# A minibinder for a Rubrivivax pictus helicase

Our target is a helicase from Rubrivivax pictus, possibly a single domain of it.

Target sequence: MRMREEEITVGGLSGLELLARLEESDIQLNEIARKILKGQNFKFCVSTYRVKVTIQSLNELGLPNGGTLGEAIDAAAALGYRLCPLELGPHLRLAYLNQEEGSVGFEPSKHQAPPQSITVVDQRPDKDQSEYQGFYLRRIDGKLWLRGYTSWSGHVWQPSDMLAFTVPHNAT

Starting binder sequence: QLEGLGFSEQSVRMVSEYLLEKEDFFEKEALVLKAISFFDKRSGISEEQKQEAREVAEKVWDEYYQ

This is the structural model for those sequences.
């Protein structure tokens, strides 16, 4: 049922163009997702390219007791996975319309990543106590969301939390 | 809207409440760090002020999610 490994087209659209496409597709955004897309720091490729995406839980990465995002990134790297470009978040949202429904009838958790959500891993947090922002994808009450989140470098992600990484086409 | 606020217990509360309304924080510490950064980036704040901001932001978080 969950997307395991998919190749998608990324690039060719500015943050403002992506925002328009998301709204045209009836995809919901929170304020921070809008801010990221509109921001001067939203880097995008002017041409399109193909990216192979994998979605892995921390348990599947070999972290059955969870771990920090840095630990998840290290575990992913050991499996040959790489970080996502920031622009992958909105492109993945537009391509992944059959995401599984999250907690039906419950509000999203404000203490941790919501169940069945997918966090797009686009950066390694600084080692110090620092906050960071990124995109996560969820489906709740039949609505698809591209949401921005804020976390910090010491946050311990749960084993069931799902993270998106990229897969090199020619892994050696 | 919040750009003109000076550091005080009330203004830290206002900033923390605003952030919780607008952002998805995956842990209390992320809110605390962002609230501190809001004031520190604008005018610099002392270590004592950072500790006060932490306490206020933590209380706002606890009230929000009780």
């Amino acid at each position: 049922m969950r997307m395991r490994e998919e190749e998608i087209t990324v690039g060719g659209l500015s943050g403002l163009e992506l925002l328009a496409r998301l709204e045209e597709s009836d995809i919901q955004l929170n304020e921070i997702a809008r801010k990221i897309l509109k921001g001067q720091n939203f880097k995008f490729c002017v041409s399109t390219y193909r990216v192979k995406v994998t979605i892995q839980s921390l348990n599947e990465l070999g972290l059955p007791n969870g771990g920090t995002l840095g630990e998840a990134i290290d575990a992913a790297a050991a499996l040959g996975y790489r970080l996502c470009p920031l622009e992958l978040g909105p492109h993945l949202r537009l391509a992944y319309l059959n995401q599984e429904e999250g907690s039906v009838g419950f509000e999203p958790s404000k203490h941790q990543a919501p169940p069945q959500s997918i966090t797009v891993v686009d950066q390694r947090p600084d080692k110090d106590q620092s906050e960071y922002q990124g995109f996560y994808l969820r489906r709740i009450d039949g609505k698809l969301w591209l949401r921005g989140y804020t976390s910090w470098s010491g946050h311990v992600w749960q084993p069931s939390d799902m993270l998106a990484f990229t897969v090199p086409h020619n892994a050696t | 809207q919040l750009e003109g606020l000076g550091f005080s217990e009330q203004s830290v509360r206002m900033v923390s409440e605003y952030l919780l309304e607008k952002e998805d924080f995956f842990e209390k510490e992320a809110l605390v760090l962002k609230a501190i950064s809001f004031f520190d980036k604008r005018s610099g704040i002392s270590e004592e002020q950072k500790q006060e901001a932490r306490e206020v932001a933590e209380k706002v978080w606890d009230e929000y999610y009780q």

The structures and binding effects here are model predictions, so experiments might show something different.

## The central loop and its flanking helices

Swap in leucine in place of Lys34, on the binder's second helix, and we get a far weaker predicted binder. The lysine lies against target Glu131, though also near the like charge of target Lys35. Leucine removes that repulsion, yet the binder can no longer be placed reliably. Perhaps a greasy side chain is a poor match for such a charged patch.

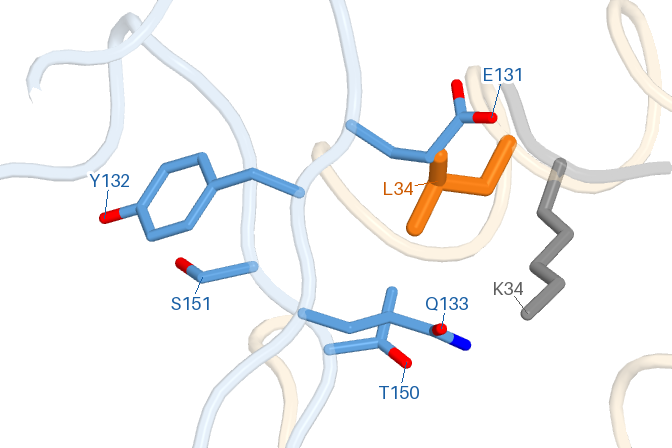
Leucine in place of Lys34, overlaid on the earlier pose near target Glu131 and Gln133, with the old side chain gray, the new one orange and target residues blue. Dashes in these pictures mark polar contacts in a single prediction; the discussion ignores those that don't recur across predictions.

The variant with arginine in place of Lys22, on the first helix, is predicted to fall far short of the starting design. Lys22 rests against target Glu31, and with arginine no dependable pose emerges. Both side chains are positive, so size or shape may matter here too.

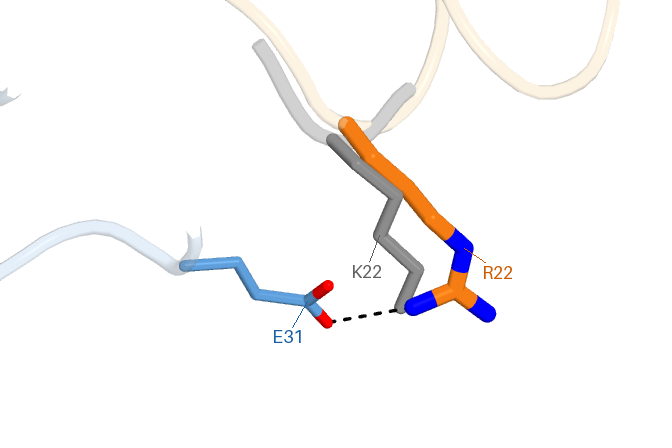
Arginine in place of Lys22, beside target Glu31.

With tryptophan in place of Phe25, glutamate in place of Ala30 and aspartate in place of Lys34, much predicted affinity is lost. Originally, the loop's Phe25 touches target Thr150, the second helix's Ala30 meets target Thr150, Ser151 and Trp152, and Lys34 meets target Glu131. Now the docking is uncertain. Added bulk or acid facing acid could be responsible, but we cannot separate them.

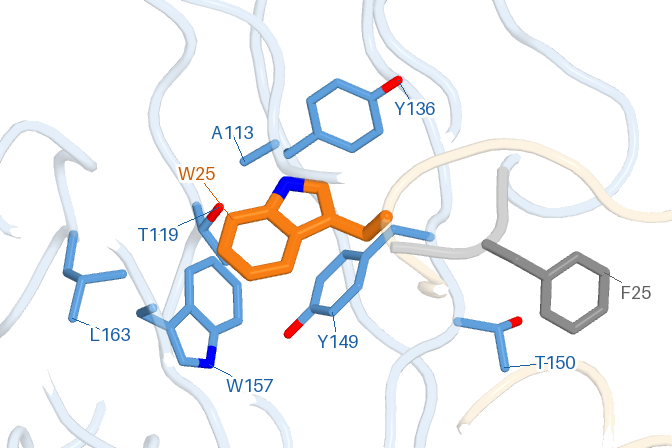
Tryptophan in place of Phe25, overlaid on the earlier pose near target Tyr136, Tyr149 and Thr150.

Put lysine in place of Tyr64, on the third helix, and the binder ends up stronger in the prediction. The tyrosine only grazes target Lys110, and the lysine finds no lasting partner. Elsewhere, binder Glu23 gains a hydrogen bond to target Gln133, so the benefit may be indirect. We carry Lys64 forward.

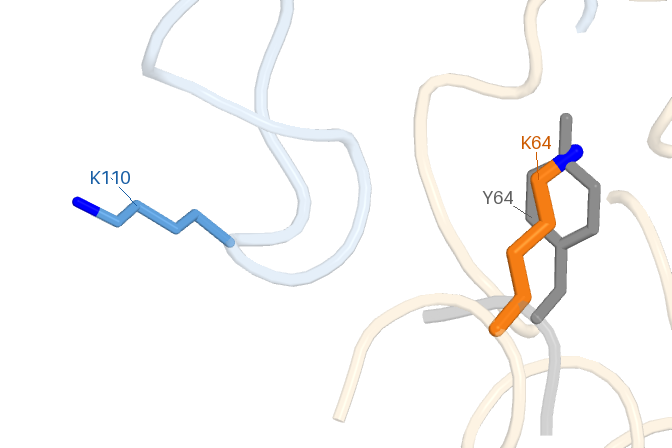
Lysine in place of Tyr64, near target Lys110.

The variant with glycine in place of Ala30 greatly underperforms the best design so far in modelled binding. Alanine's methyl group nestles against target Thr150, Ser151 and Trp152, and without it there is no convincing pose. Glycine probably costs both packing and helix stability.

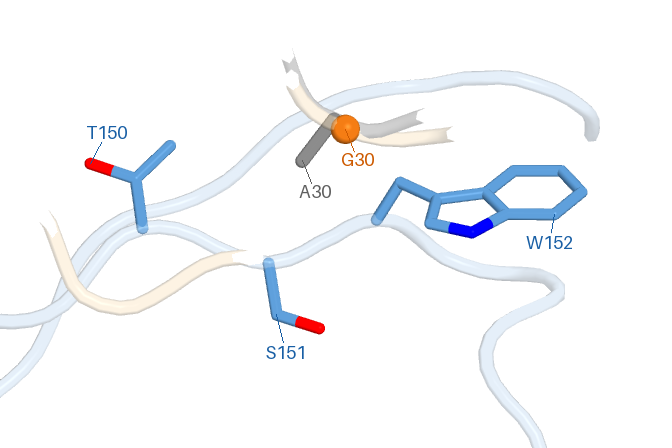
Glycine in place of Ala30, overlaid on the earlier pose beside target Thr150, Ser151 and Trp152.

As a result of asparagine in place of Lys22, isoleucine in place of Glu23 and threonine in place of Ala30, computed affinity drops sharply. In the best design so far, Lys22 forms a salt bridge with target Glu31, while Glu23 touches target Ile32 and hydrogen-bonds to target Gln133 and Thr150. The variant has no trustworthy placement. Lost polar partners could explain that, as could crowding at position 30.

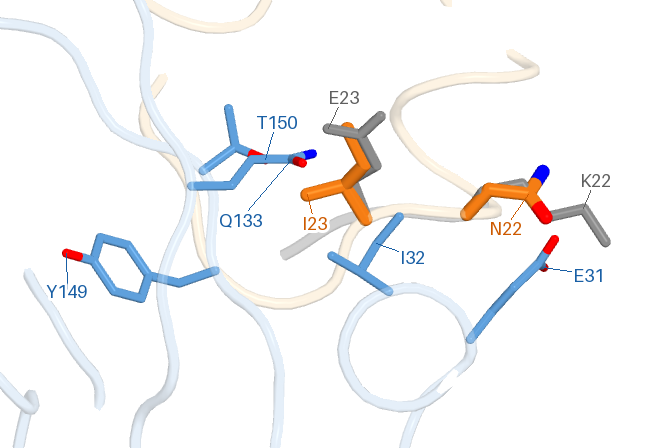
Isoleucine in place of Glu23 and asparagine in place of Lys22, overlaid on the earlier pose near target Glu31, Ile32 and Thr150.

## Around the target's aromatic residues and Glu131

Swap in aspartate in place of Glu27 and lysine in place of Ser37, and we have a stronger predicted binder. In the loop, the shorter acid keeps the hydrogen bonds to target Trp152 and His155 while letting go of target His111. On the second helix, where serine had no regular partner, Lys37 forms a salt bridge with target Glu131. That bridge is a tempting explanation, but the mutations arrive together. We keep both.

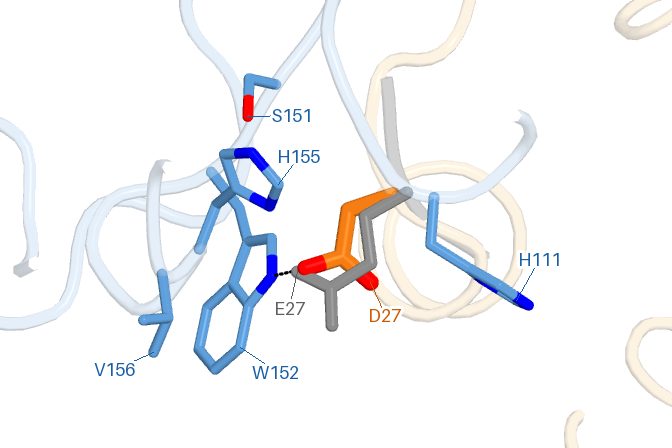
Aspartate in place of Glu27, with target His111, Trp152 and His155.

The variant with tyrosine in place of Phe25 trails the best design so far by a wide margin in predicted binding. Either ring lies against target Thr150, although neighboring binder Phe26 loses its packing with target Gln112. The added hydroxyl may disturb the loop, but the contacts hardly explain so large an effect.

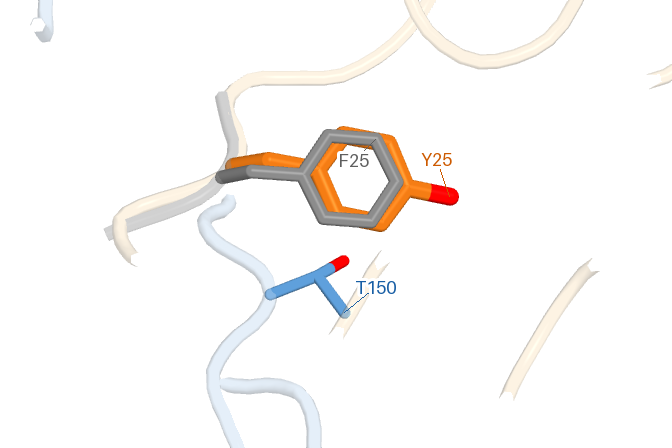
Tyrosine in place of Phe25, beside target Thr150.

With tyrosine in place of Phe26, lysine in place of Leu33 and asparagine in place of Trp61, expected affinity falls steeply. The new tyrosine stays among the target's aromatic rings. However, Leu33 used to meet target Ser130 and Trp152, Trp61 met target Lys110 and His111, and neither replacement holds a contact. The binder shifts, losing the Lys22 salt bridge and Glu23's hydrogen bond to target Thr150.

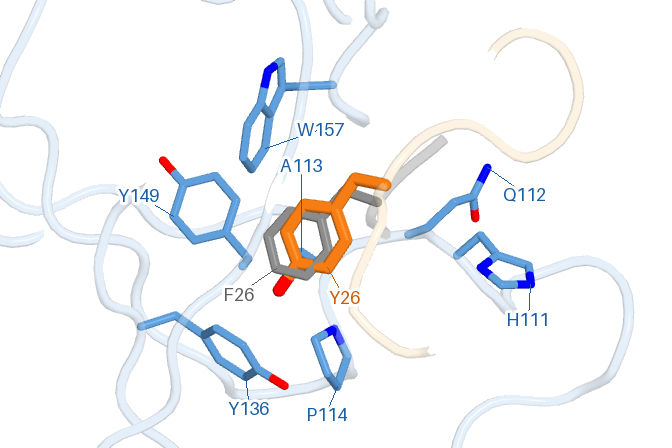
Tyrosine in place of Phe26, among target His111, Tyr136, Tyr149 and Trp157.

## The third helix and the central loop

Bring in lysine in place of Tyr18, isoleucine in place of Glu52 and phenylalanine in place of Tyr65, and the modelled binder comes out stronger. Positions 18 and 52, on the first and third helices, have no persistent target contact before or after. The ring at 65 moves from target Lys110 to target Pro108, a plausible nonpolar partner for phenylalanine. We cannot credit any one mutation, and all three go forward.

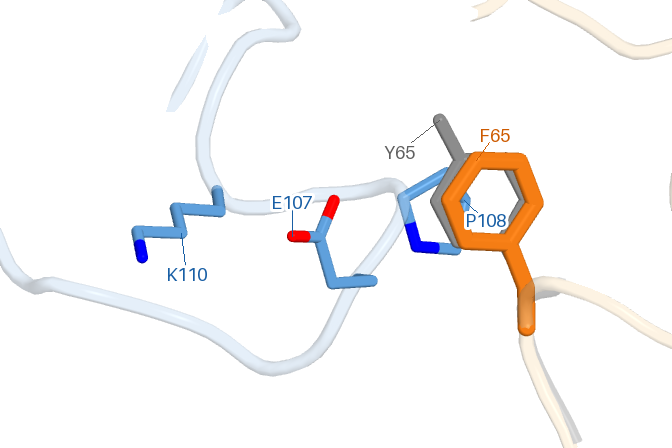
Phenylalanine in place of Tyr65, near target Glu107, Pro108 and Lys110.

The variant with proline in place of Asp27 is predicted to bind far less well than the best design so far. Proline still touches target His155, but gives up aspartate's hydrogen bonds to that residue and target Trp152. Their loss, or proline's constraint on the backbone, is a likely cause.

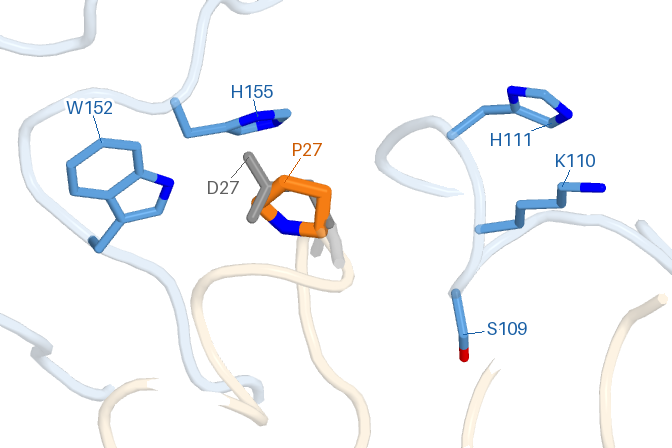
Proline in place of Asp27, near target His111, Trp152 and His155.

As a result of leucine in place of Phe25 and arginine in place of Lys37, a great deal of predicted affinity is lost. Leucine still meets target Thr150, and arginine still pairs with target Glu131. Farther away, Lys22 loses its salt bridge and Phe26 leaves target Ser151, while other loop contacts form. Keeping the same partners apparently does not guarantee the same fit.

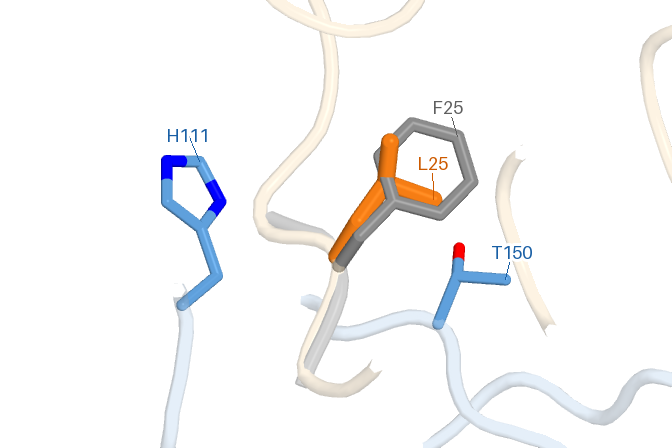
Leucine in place of Phe25, with target His111 and Thr150.

Put proline in place of Asp24, and the binder ends up far weaker in the prediction. This loop aspartate hydrogen-bonds to target Asn30 and Tyr136 and forms a salt bridge with target Arg147. Proline keeps the backbone hydrogen bond to target Thr150 and touches target Tyr149, which seems poor compensation for that polar network.

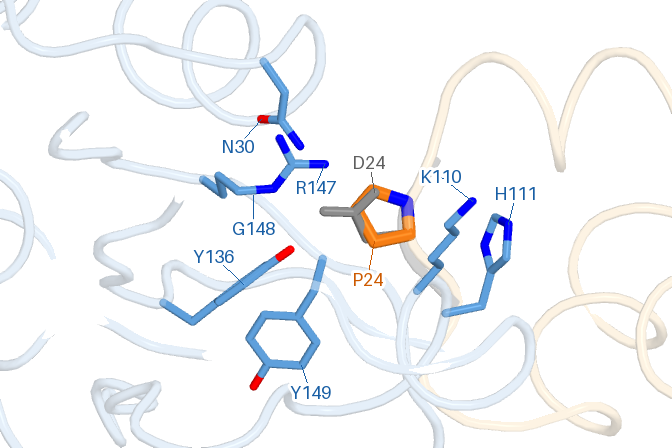
Proline in place of Asp24, among target Asn30, Tyr136, Arg147 and Tyr149.

The variant with tyrosine in place of Phe26, this time alone, roughly parallels the best design so far in computed binding. The ring keeps its neighbors, including target Tyr136, Tyr149 and Trp157, and adds a hydrogen bond to target Thr119. That bond may only repay the cost of taking a hydroxyl out of water. This hints that tyrosine was not the main trouble in the earlier triple mutation, though the background has changed. We stay with Phe26.

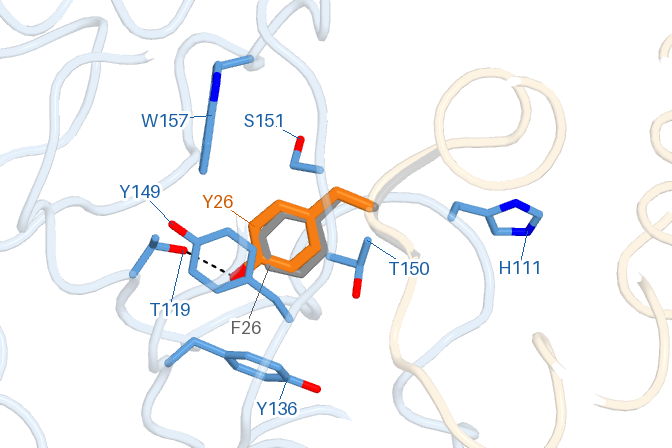
Tyrosine in place of Phe26, among target Thr119, Tyr136, Tyr149 and Trp157.

## The loop's ends and the surrounding helices

With tyrosine in place of Lys22, predicted affinity drops substantially. The salt bridge to target Glu31 disappears, and the ring merely brushes target Lys35 and Gln133. Binder Glu23 also abandons target Ile32 and Thr150 for target Arg147. Recalling the arginine variant, we can infer that this site favors lysine's shape as well as its charge.

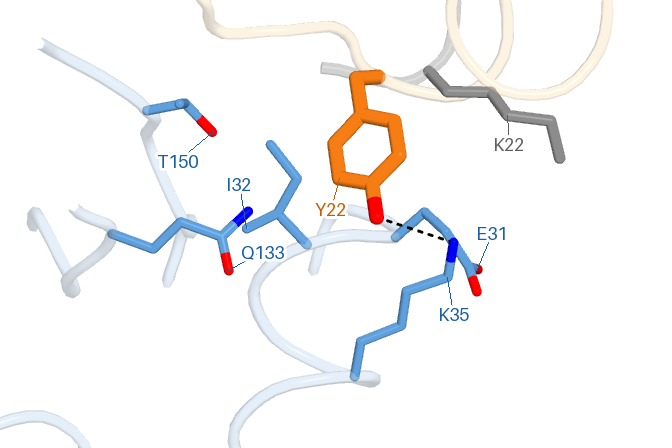
Tyrosine in place of Lys22, near target Glu31, Lys35 and Gln133.

Swap in serine in place of Asp27, glycine in place of Ala30 and tyrosine in place of Phe65, and we get a much weaker modelled binder. Serine keeps the hydrogen bond to target Trp152 but loses the one to target His155. Glycine gives up alanine's contact with target Ser151, and the ring at 65 returns from target Pro108 to target Lys110. Glycine is a suspect, having been costly alone, but the others may contribute.

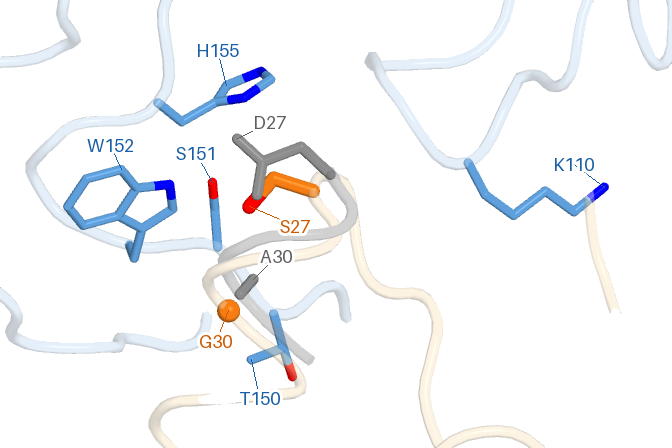
Serine in place of Asp27 and glycine in place of Ala30, near target Ser151, Trp152 and His155.

The variant with isoleucine in place of Glu23, arginine in place of Lys34 and aspartate in place of Trp61 falls far behind the best design so far in predicted binding. Beforehand, Glu23 hydrogen-bonds to target Thr150, Lys34 pairs with target Glu131, and Trp61 just skims target Pro108. Afterward, the pose is too uncertain to read. Isoleucine's side chain cannot make that hydrogen bond, which is one possible cause.

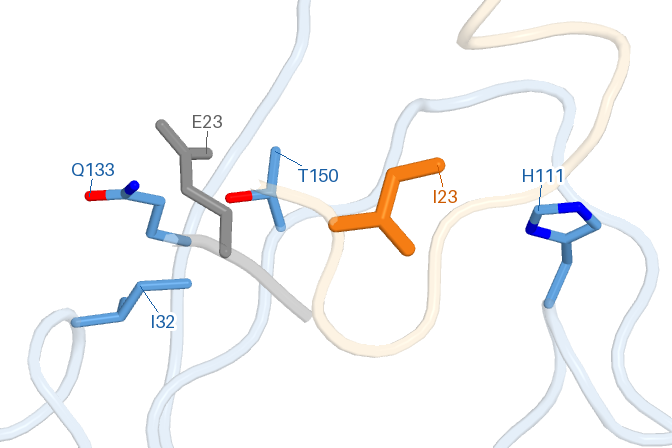
Isoleucine in place of Glu23, near target Ile32, Gln133 and Thr150.

As a result of phenylalanine in place of Leu33 and tyrosine in place of Phe65, much computed affinity is lost. The larger residue at 33 stays on target Trp152 but trades target Ser130 for Gln129. Tyrosine leaves target Pro108 and makes only glancing contacts nearby. Either mutation could loosen the fit.

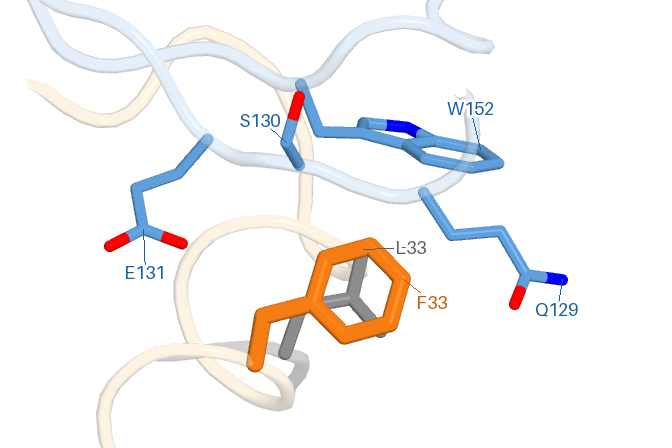
Phenylalanine in place of Leu33, with target Gln129, Ser130 and Trp152.

Bring in asparagine in place of Asp27 and isoleucine in place of Phe65, and the binder is expected to be far weaker. Asparagine preserves the hydrogen bonds to target Trp152 and His155, while isoleucine meets target His111 instead of Pro108. Binder Phe26 also loses touch with target Ser151 and His155. The missing charge, the missing ring or both may matter.

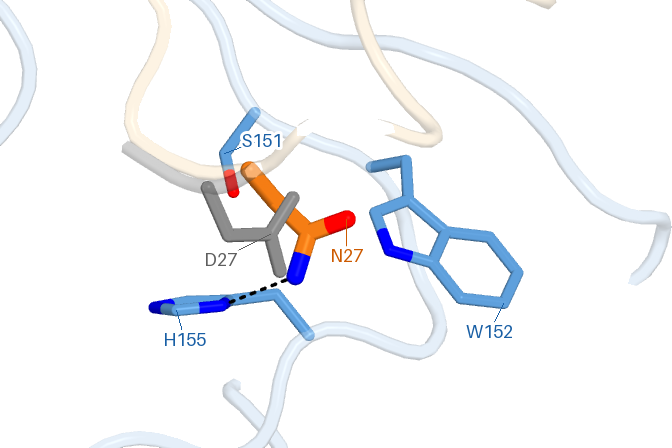
Asparagine in place of Asp27, beside target Ser151, Trp152 and His155.

## The interface as a whole

Our best design overall carries the mutations to Lys18, Asp27, Lys37, Ile52, Lys64 and Phe65. It is predicted to bind far better than the starting design, and its interface is modelled with confidence.

Final binder sequence: QLEGLGFSEQSVRMVSEKLLEKEDFFDKEALVLKAIKFFDKRSGISEEQKQIAREVAEKVWDEKFQ

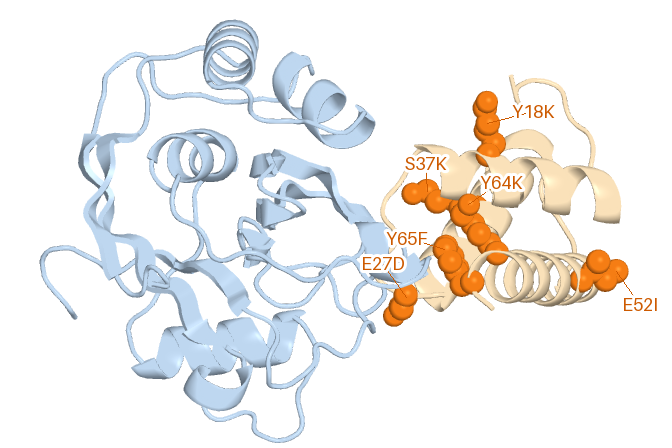
The final complex, with the target pale blue, the binder pale orange and side chains that differ from the start as orange spheres.

So what does this target want? The predictions favor a binder loop whose backbone, at positions 24 and 26, hydrogen-bonds to target Thr150, with Glu23 and Phe25 contacting that same threonine. They favor aspartate at 24 for target Asn30, Tyr136 and Arg147, and phenylalanine or tyrosine at 26 among the target's aromatic rings. At 27, they favor an acid that reaches target Trp152 and His155.

On the helices, the preferred arrangement has lysine at 22 facing target Glu31, and lysines at 34 and 37 facing target Glu131. Nonpolar contacts complete it: a small alanine at 30 against target Ser151, leucine at 33 against target Trp152, and phenylalanine at 65 against target Pro108. Our evidence for positions 23, 33, 37 and 65 comes only from combined mutations.

The predictions argue against proline at 24 or 27, glycine at 30, tyrosine at 22 and leucine at 34. They also warn us to check mutations that look conservative, since arginine at 22 and tyrosine at 25 each carry a large predicted cost.